The target is the type II toxin-antitoxin system MqsR family toxin from Lactobacillaceae.

Target sequence: MVNDIEIGMTLARLQTWVARDSFSVVDRQAKHAQAPNRSLIKLAVRDMLKTDFVRKDVDRDRPAEFVWIFITKYGDYYYIKFKFVTGPIKVKFISFHLARK

The starting antibody Fv, heavy chain then light chain, is the first baseline: VH: DVQLQESGPSLVKPSQTLSLTCSVTGDSVRSDLWSWIRKFPGNRLEYMGYVNYNGNTYYNPSLKSRISITRDTSKNQYYLDLNSVTTEDTATYYCANGYFVYWGQGTLVTVSA VL: DIVLTQSPATLSVTPGNSVSLSCRASQSVDIWLHWYQQKSHESPRLLIKAAEDRESGIPSRFSGSGSGTDFTLSINSVETEDFGMYFCQQLGSNPVTFGGGTKLEIK

The predicted pose of the binder on its target:
Amino acid sequence: MVNDIEIGMTLARLQTWVARDSFSVVDRQAKHAQAPNRSLIKLAVRDMLKTDFVRKDVDRDRPAEFVWIFITKYGDYYYIKFKFVTGPIKVKFISFHLARK
Amino acid sequence: DVQLQESGPSLVKPSQTLSLTCSVTGDSVRSDLWSWIRKFPGNRLEYMGYVNYNGNTYYNPSLKSRISITRDTSKNQYYLDLNSVTTEDTATYYCANGYFVYWGQGTLVTVSA
Amino acid sequence: DIVLTQSPATLSVTPGNSVSLSCRASQSVDIWLHWYQQKSHESPRLLIKAAEDRESGIPSRFSGSGSGTDFTLSINSVETEDFGMYFCQQLGSNPVTFGGGTKLEIK
């Protein structure tokens, strides 16, 4: 179970590094006509709230690593899945697309 | 800038309730998680608990039967009540936000007969 | 509770030399480890958050590293204002816990 302090720290860290352009988007997301542009990502992440938290999952491809899922309103609702990574880019967005609800 | 300021009595008698207030400026108490921490003589720090943005609380199990943390969003304050104090509760009490970037200056509370 | 063990308890250093302070967790805390400086009669000052993220306004001579259970705070070319207590804090598991501290003092 993820504690509320960890959710808050995760959101703050995400917002900090995204504001600094320290993020990437998975190539598969970049191919789609509806792929989010960087400005949309920065604005939606800026407006994310702790109450938008959905869950923390294990990364299926790297079981010692974790992914974070939020659903955030920025006009419509966006499904946002990301992980923290090592290196000059700190955030990797695995999913960033309109949520069904 | 966010600022936190503790206030309350500096001396409390054994068996009484220690009550402290944290006043927050520069952010809304509704929008974050707000914590209490204390530092004992000898430099040992103990996390006491929090009140969350949705009003839910977490209390350190070491204090669970004695501690209450509440908030008043209209006054932009949150509070610590510690019941049935003993001299071992003598410490400097700090309020802090949820990821501990902002701390109050601390207030020394002495529990003595 | 996750126990944080800081070593050494006291570290004597001549200004200008570099030092490393250790913090070990009894269980993994992922990256959720903060470092603080606390001088006499002051509140804790956040130096490093999330193991390696230097807080705004903190000099670049301070750096943090590690993940999981082993964490290090490094101070390159210690200055006279750096003397005081240093604490680590884990936030990855409730309850939040703190290390016992390392006193950095002039040699």

Every structure and every effect on binding described here is computed, not measured. Residues are numbered sequentially along each chain.

The first candidate carries two changes in the second heavy-chain loop, Y50F and N52G, and it is predicted to weaken binding severely. In the baseline, heavy Tyr50 hydrogen-bonds to target Asp4 and rests against Asp4 and Ile5, while heavy Asn52 also hydrogen-bonds to Asp4. The model finds no trustworthy placement for the candidate, so its new contacts cannot be read. A likely reason is lost polarity: Phe lacks the tyrosine hydroxyl, and Gly has no side chain to offer Asp4. The two effects cannot be separated, and the baseline stays.

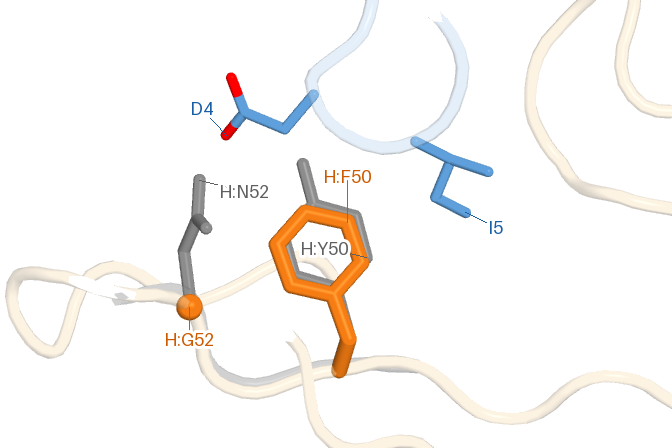
Close-up of heavy Y50F and N52G laid onto the earlier pose, with target Asp4 and Ile5; old side chains are gray, new ones orange and target residues blue. Throughout, dashed lines are the polar contacts of just the one model drawn; the text goes by what most predictions agree on, which may be fewer bonds.

Next come two light-chain changes, W32H in the first loop and G92T in the third. This candidate ranks far lower in the predictions. Light Trp32 starts with a hydrogen bond to target Glu6 and broad contact with Glu6, Met9, Thr10, Arg13 and Phe84; light Gly92 only brushes Asn3 and Glu6. Again the model offers no reliable pose, so the contacts do not show which change does the harm. The baseline is kept.

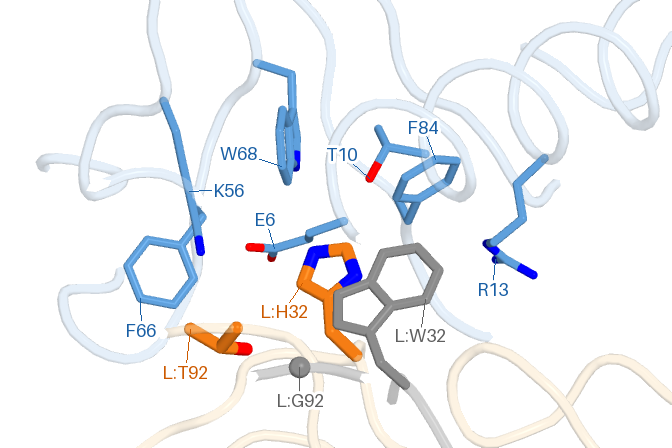
Close-up of light W32H and G92T, with target Glu6, Thr10, Arg13, Lys56, Phe66, Trp68 and Phe84.

The third light-chain loop changes again, now with L91T and N94W together, and computed binding is about level with the baseline. Light Thr91 still touches target Ile5 and Met9, as Leu91 does, and light Trp94 still touches Asn3, as Asn94 does. Elsewhere, heavy Asp32 loses its salt bridge with target Lys50, and light Trp32 loses its contact and hydrogen bond with Glu6. Those losses bring no clear drop, and the contacts do not say why. With no gain, neither change is carried forward.

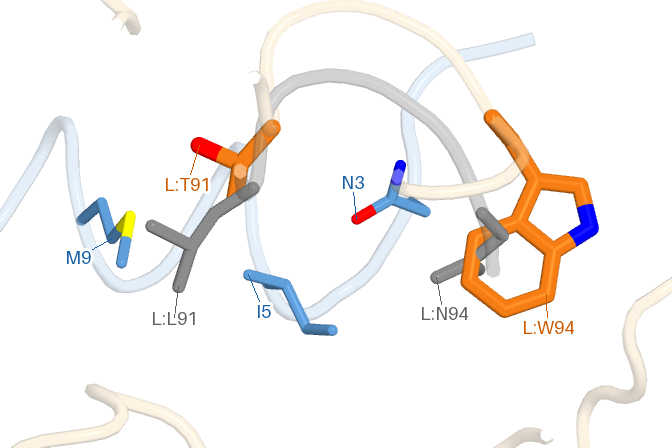
Close-up of light L91T and N94W, with target Asn3, Ile5 and Met9.

In the heavy chain, N52T in the second loop is paired with F100L in the third. By the score, the candidate is vastly inferior. Heavy Asn52 is the residue that hydrogen-bonds to target Asp4, whereas heavy Phe100 makes only marginal contact with Ile5. No dependable pose emerges for the pair. Thr replaces an amide with a hydroxyl and a methyl group, which may suit Asp4 less well, but F100L could also contribute. The baseline is unchanged.

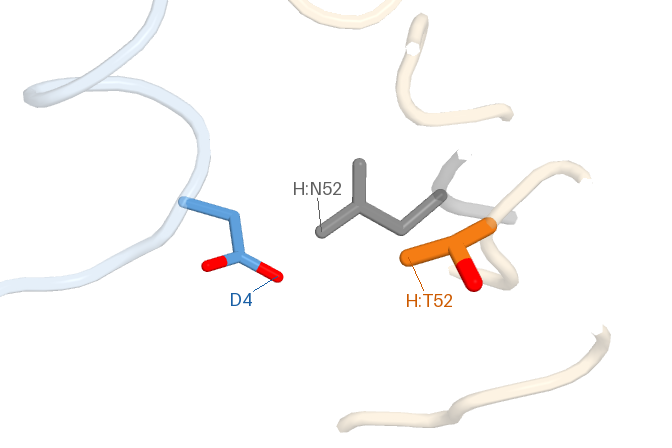
Close-up of heavy N52T, with target Asp4.

Heavy N52S tests that position alone, and it too is predicted to impair binding heavily. Ser is polar but shorter than Asn, and it carries a hydroxyl instead of an amide. The model cannot place this candidate with confidence either. Because nothing else changes, the drop belongs to this position: the hydrogen bond and contact that heavy Asn52 makes with target Asp4 are probably not replaced by a small hydroxyl side chain. Asn52 stays in the baseline.

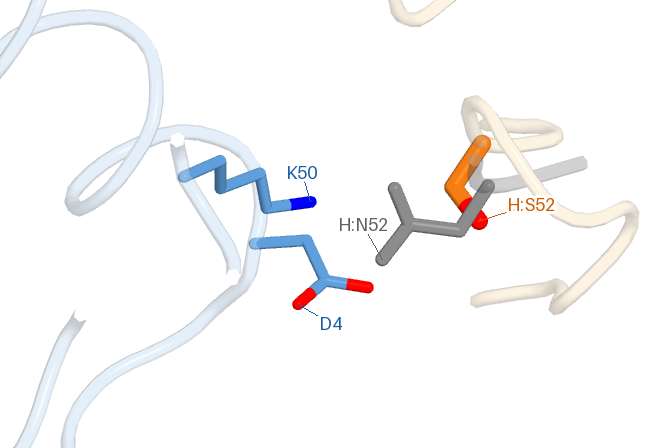
Close-up of heavy N52S, with target Asp4 and Lys50.

Heavy Y53E, in the second loop, is now combined with light E52M, also in a second loop. Together they are predicted to strengthen binding, and both enter the baseline. Heavy Tyr53 rests on target Lys50 and Thr51; Glu53 forms a salt bridge with Lys50, though it also lies near the like-charged Asp4. Light Met52 gives up salt bridges with Arg13 and Lys90 and keeps only slight contact. Heavy Asp32 loses its salt bridge with Lys50, and heavy Tyr50 its hydrogen bond to Asp4, while light Trp32 gains contact with Trp68. The opposite charges of Glu53 and Lys50 plausibly help, but the pair is not separated here.

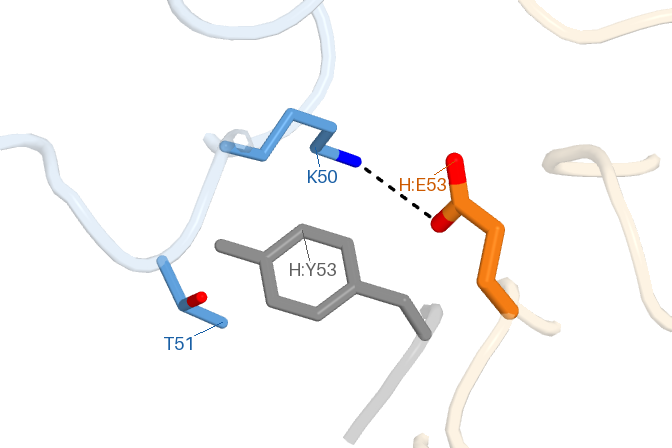
Close-up of heavy Y53E, with target Lys50 and Thr51.

Light W32Q, a single change in the first loop, ranks higher than the new baseline and replaces it. On paper the exchange looks costly: Trp32 gives up its hydrogen bond to target Glu6 and its contacts with Glu6, Met9, Thr10, Arg13, Trp68 and Phe84. Gln32 hydrogen-bonds to Thr10 and touches Phe66. Around it, heavy Tyr50 reaches Asn3 and hydrogen-bonds to the backbone of Asp4, and light Ser28 hydrogen-bonds to the backbone of Ala64. One inference is that the smaller, polar Gln lets these neighbors settle better.

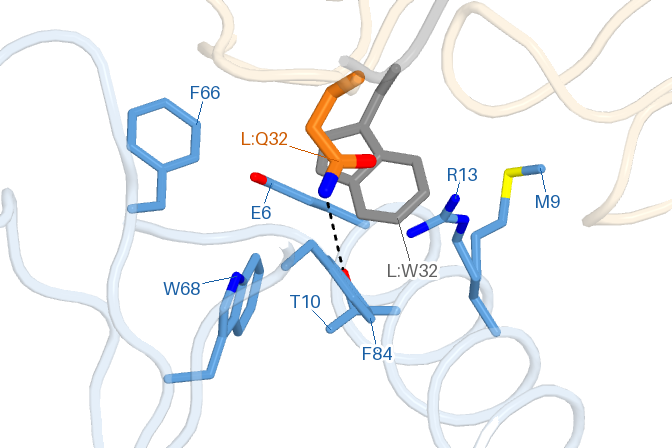
Close-up of light W32Q, with target Glu6, Met9, Thr10, Arg13, Phe66, Trp68 and Phe84.

Light V96F enlarges a residue in the third loop, and here computed binding goes down dramatically. Val96 makes only marginal contact with target Asn3. Phe is larger and aromatic, so it could offer more surface or it could crowd its surroundings. The model gives no reliable pose, and the contacts cannot tell which applies. Val96 remains, in a baseline that at this point has light Met52 and Arg54.

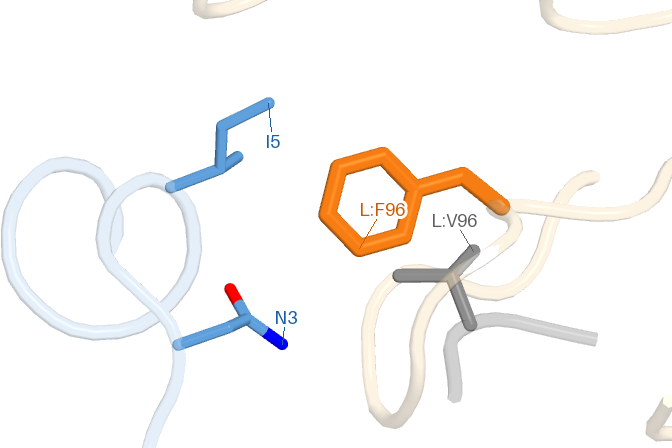
Close-up of light V96F, with target Asn3 and Ile5.

Two changes in the second light-chain loop follow, M52E and R54L, and the candidate is superior by the score. Both are carried forward. Light Met52 has only glancing contact with target Arg13, Thr86 and Lys90; Glu52, the residue present at the start, regains salt bridges with Arg13 and Lys90. Light residue 54 has no steady contact with the target as either Arg or Leu. Light Asp30 loses a hydrogen bond to the backbone of Phe66. Restored charge pairing is the likeliest source of the gain, though a share from R54L cannot be excluded.

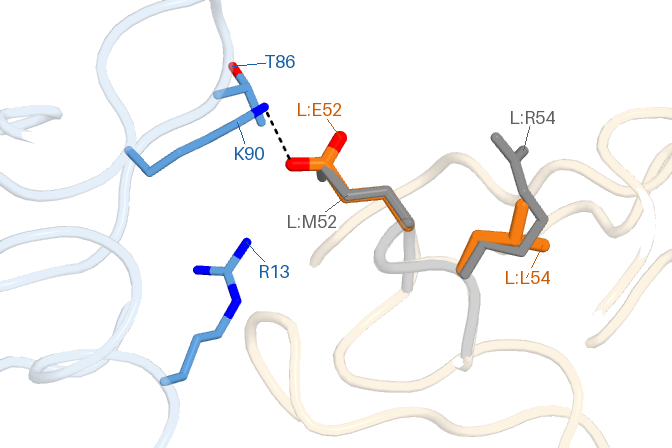
Close-up of light M52E and R54L, with target Arg13, Thr86 and Lys90.

Light N94D, in the third loop, is predicted to weaken binding. Asn94 hydrogen-bonds to target Asn3 and to the backbone of Met1, and it also rests against Asn3. Asp94 is almost the same size but negatively charged, and it keeps only the hydrogen bond to Asn3. The lost contacts probably account for the decline, which suggests that the neutral amide suits this spot better than an acid. Asn94 stays.

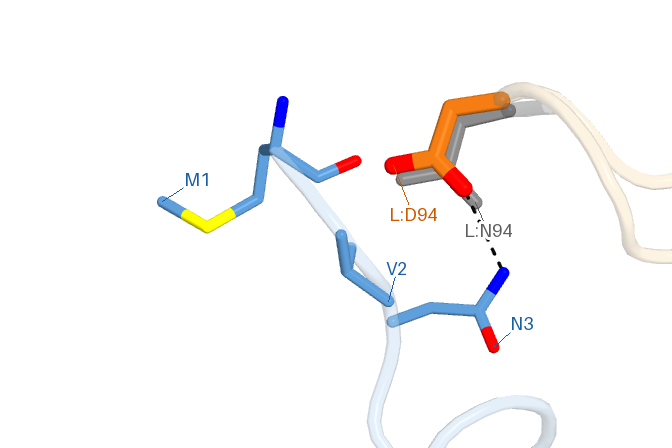
Close-up of light N94D, with target Met1, Val2 and Asn3.

Heavy L33Y, in the first loop, also ranks lower than the baseline, even though it adds contacts. Leu33 lies against target Asp4 and Ile5. Tyr33 keeps both and gains contact and a hydrogen bond with Lys50. Across the interface, however, light Gln32 loses its contacts with Glu6 and Phe66. The bulkier side chain may cost more in its surroundings than its new hydrogen bond returns. Leu33 is retained.

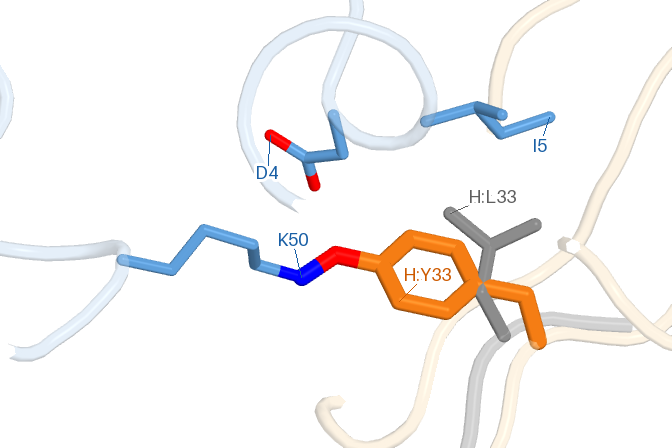
Close-up of heavy L33Y, with target Asp4, Ile5 and Lys50.

Light G92N, in the third loop, is predicted to impair binding as well. The backbone of Gly92 hydrogen-bonds to target Lys56, and Asn92 preserves that bond. Its side chain adds another hydrogen bond to Lys56 and touches Phe66. Light Asp30 gains a hydrogen bond to the backbone of Phe66, while light Gln32 loses contact with Phe66. On balance these contacts do not explain the decline; a side chain may simply fit poorly where Gly has none. The baseline keeps Gly92.

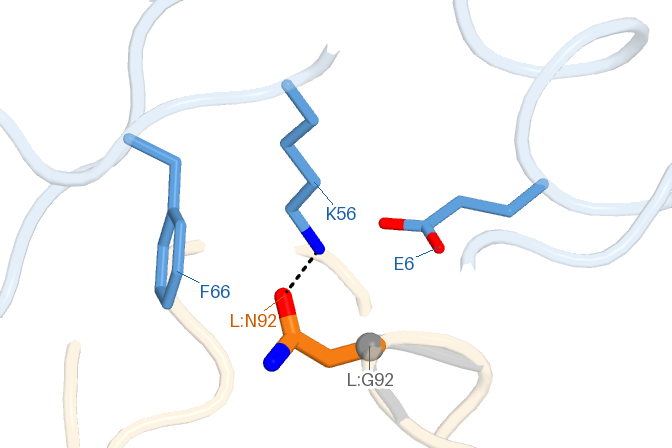
Close-up of light G92N, with target Glu6, Lys56 and Phe66.

Light D30I, in the first loop, and light E52W, in the second, make a candidate whose predicted binding is much weaker. Ile30 still touches target Phe66 but exchanges Glu65 for Ala64. Trp52 reaches Phe84, Val85, Thr86 and Lys90, yet loses the salt bridges Glu52 makes with Arg13 and Lys90. Heavy Tyr50 loses its hydrogen bond to the backbone of Asp4, and heavy Tyr99 its contact and backbone-directed hydrogen bond at Gly8. Some contacts appear elsewhere, including a hydrogen bond from light Gln32 to Glu6. Lost charge pairing at position 52 is a reasonable explanation, but D30I may contribute. Neither change is kept.

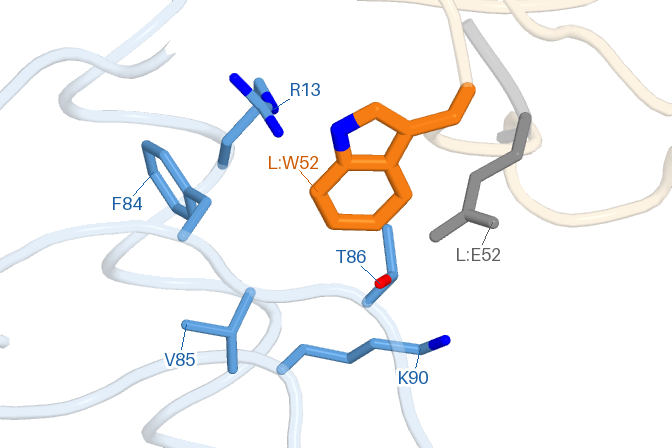
Close-up of light E52W, with target Arg13, Phe84, Val85, Thr86 and Lys90.

Heavy Y50W, in the second loop, joins light S28P, in the first, and the candidate ranks far below the baseline. Trp50 still touches target Asp4 and Ile5 but loses Asn3 and the hydrogen bond to the backbone of Asp4. Pro28 still touches Ala64 but loses the hydrogen bond to its backbone. Light Gln32 also loses contact with Phe66. Both changes remove a hydroxyl that was hydrogen-bonding, a probable cause, though their shares are unknown. Tyr50 and Ser28 stay.

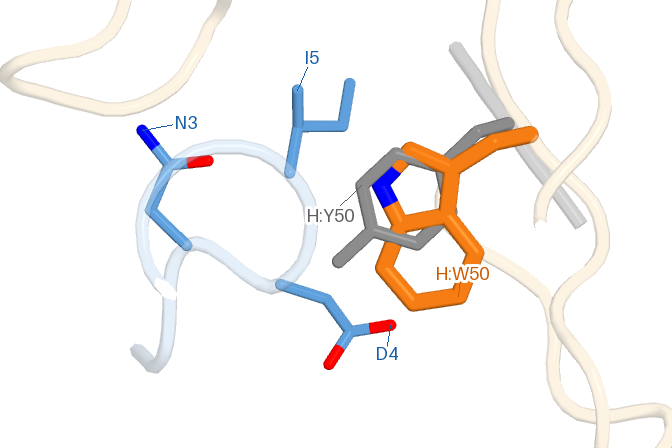
Close-up of heavy Y50W, with target Asn3, Asp4 and Ile5.

Light V96F returns, now on a baseline with light Glu52 and Leu54, and this time it is predicted to improve binding. It is carried forward. Phe96 rests against target Asn3 and Ile5, where Val96 makes only faint contact with Asn3. Light Gln32 gains a hydrogen bond to Glu6 but loses the one to Thr10; heavy Tyr47 loses contact with Ile5, and heavy Tyr99 its hydrogen bond to the backbone of Gly8. Greater hydrophobic surface against Ile5 may explain the gain. Why the same change fares so differently on the earlier baseline is not clear from the contacts.

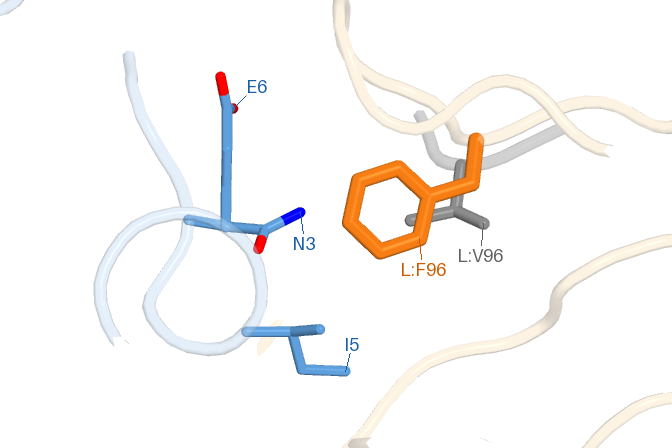
Close-up of light V96F, with target Asn3, Ile5 and Glu6.

That candidate is the overall best, ranked far above the starting design in the predictions. It differs from the start by heavy Y53E and light W32Q, R54L and V96F.

Final design, heavy chain then light chain: VH: DVQLQESGPSLVKPSQTLSLTCSVTGDSVRSDLWSWIRKFPGNRLEYMGYVNENGNTYYNPSLKSRISITRDTSKNQYYLDLNSVTTEDTATYYCANGYFVYWGQGTLVTVSA VL: DIVLTQSPATLSVTPGNSVSLSCRASQSVDIQLHWYQQKSHESPRLLIKAAEDLESGIPSRFSGSGSGTDFTLSINSVETEDFGMYFCQQLGSNPFTFGGGTKLEIK

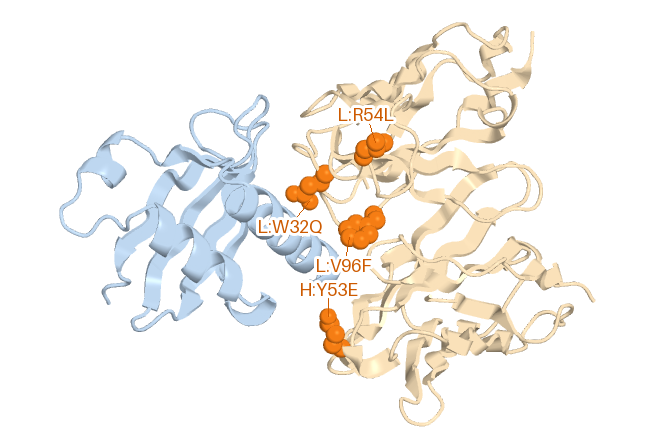
The whole final complex, with the target pale blue, the binder pale orange and the side chains that differ from the start shown as orange spheres.

For this target, the predictions favor a binder that matches polar and charged partners while keeping a modest hydrophobic core. Near target Asp4, heavy position 52 wants Asn: Ser fails alone, and Gly and Thr fail in combinations. Heavy position 50 appears to want Tyr, although Phe and Trp were tried only alongside other changes. Heavy position 33 favors Leu over the bulkier Tyr.

Basic target residues call for acids. Glu at heavy 53 can pair with Lys50, and Glu at light 52 with Arg13 and Lys90; both lessons rest on paired changes, so some doubt remains. An acid is not welcome everywhere, since light position 94 favors neutral Asn over Asp beside Met1 and Asn3.

At light position 32, Gln is preferred to the larger Trp, while His was tried only together with G92T. Light position 92 favors Gly over Asn. Light position 96 can use Phe against Asn3 and Ile5, but only on the later baseline, so a change that fails once may merit another trial after its surroundings change. Above all, the predictions advise against trading a well-matched polar contact for bulk, or judging a change by its number of contacts alone.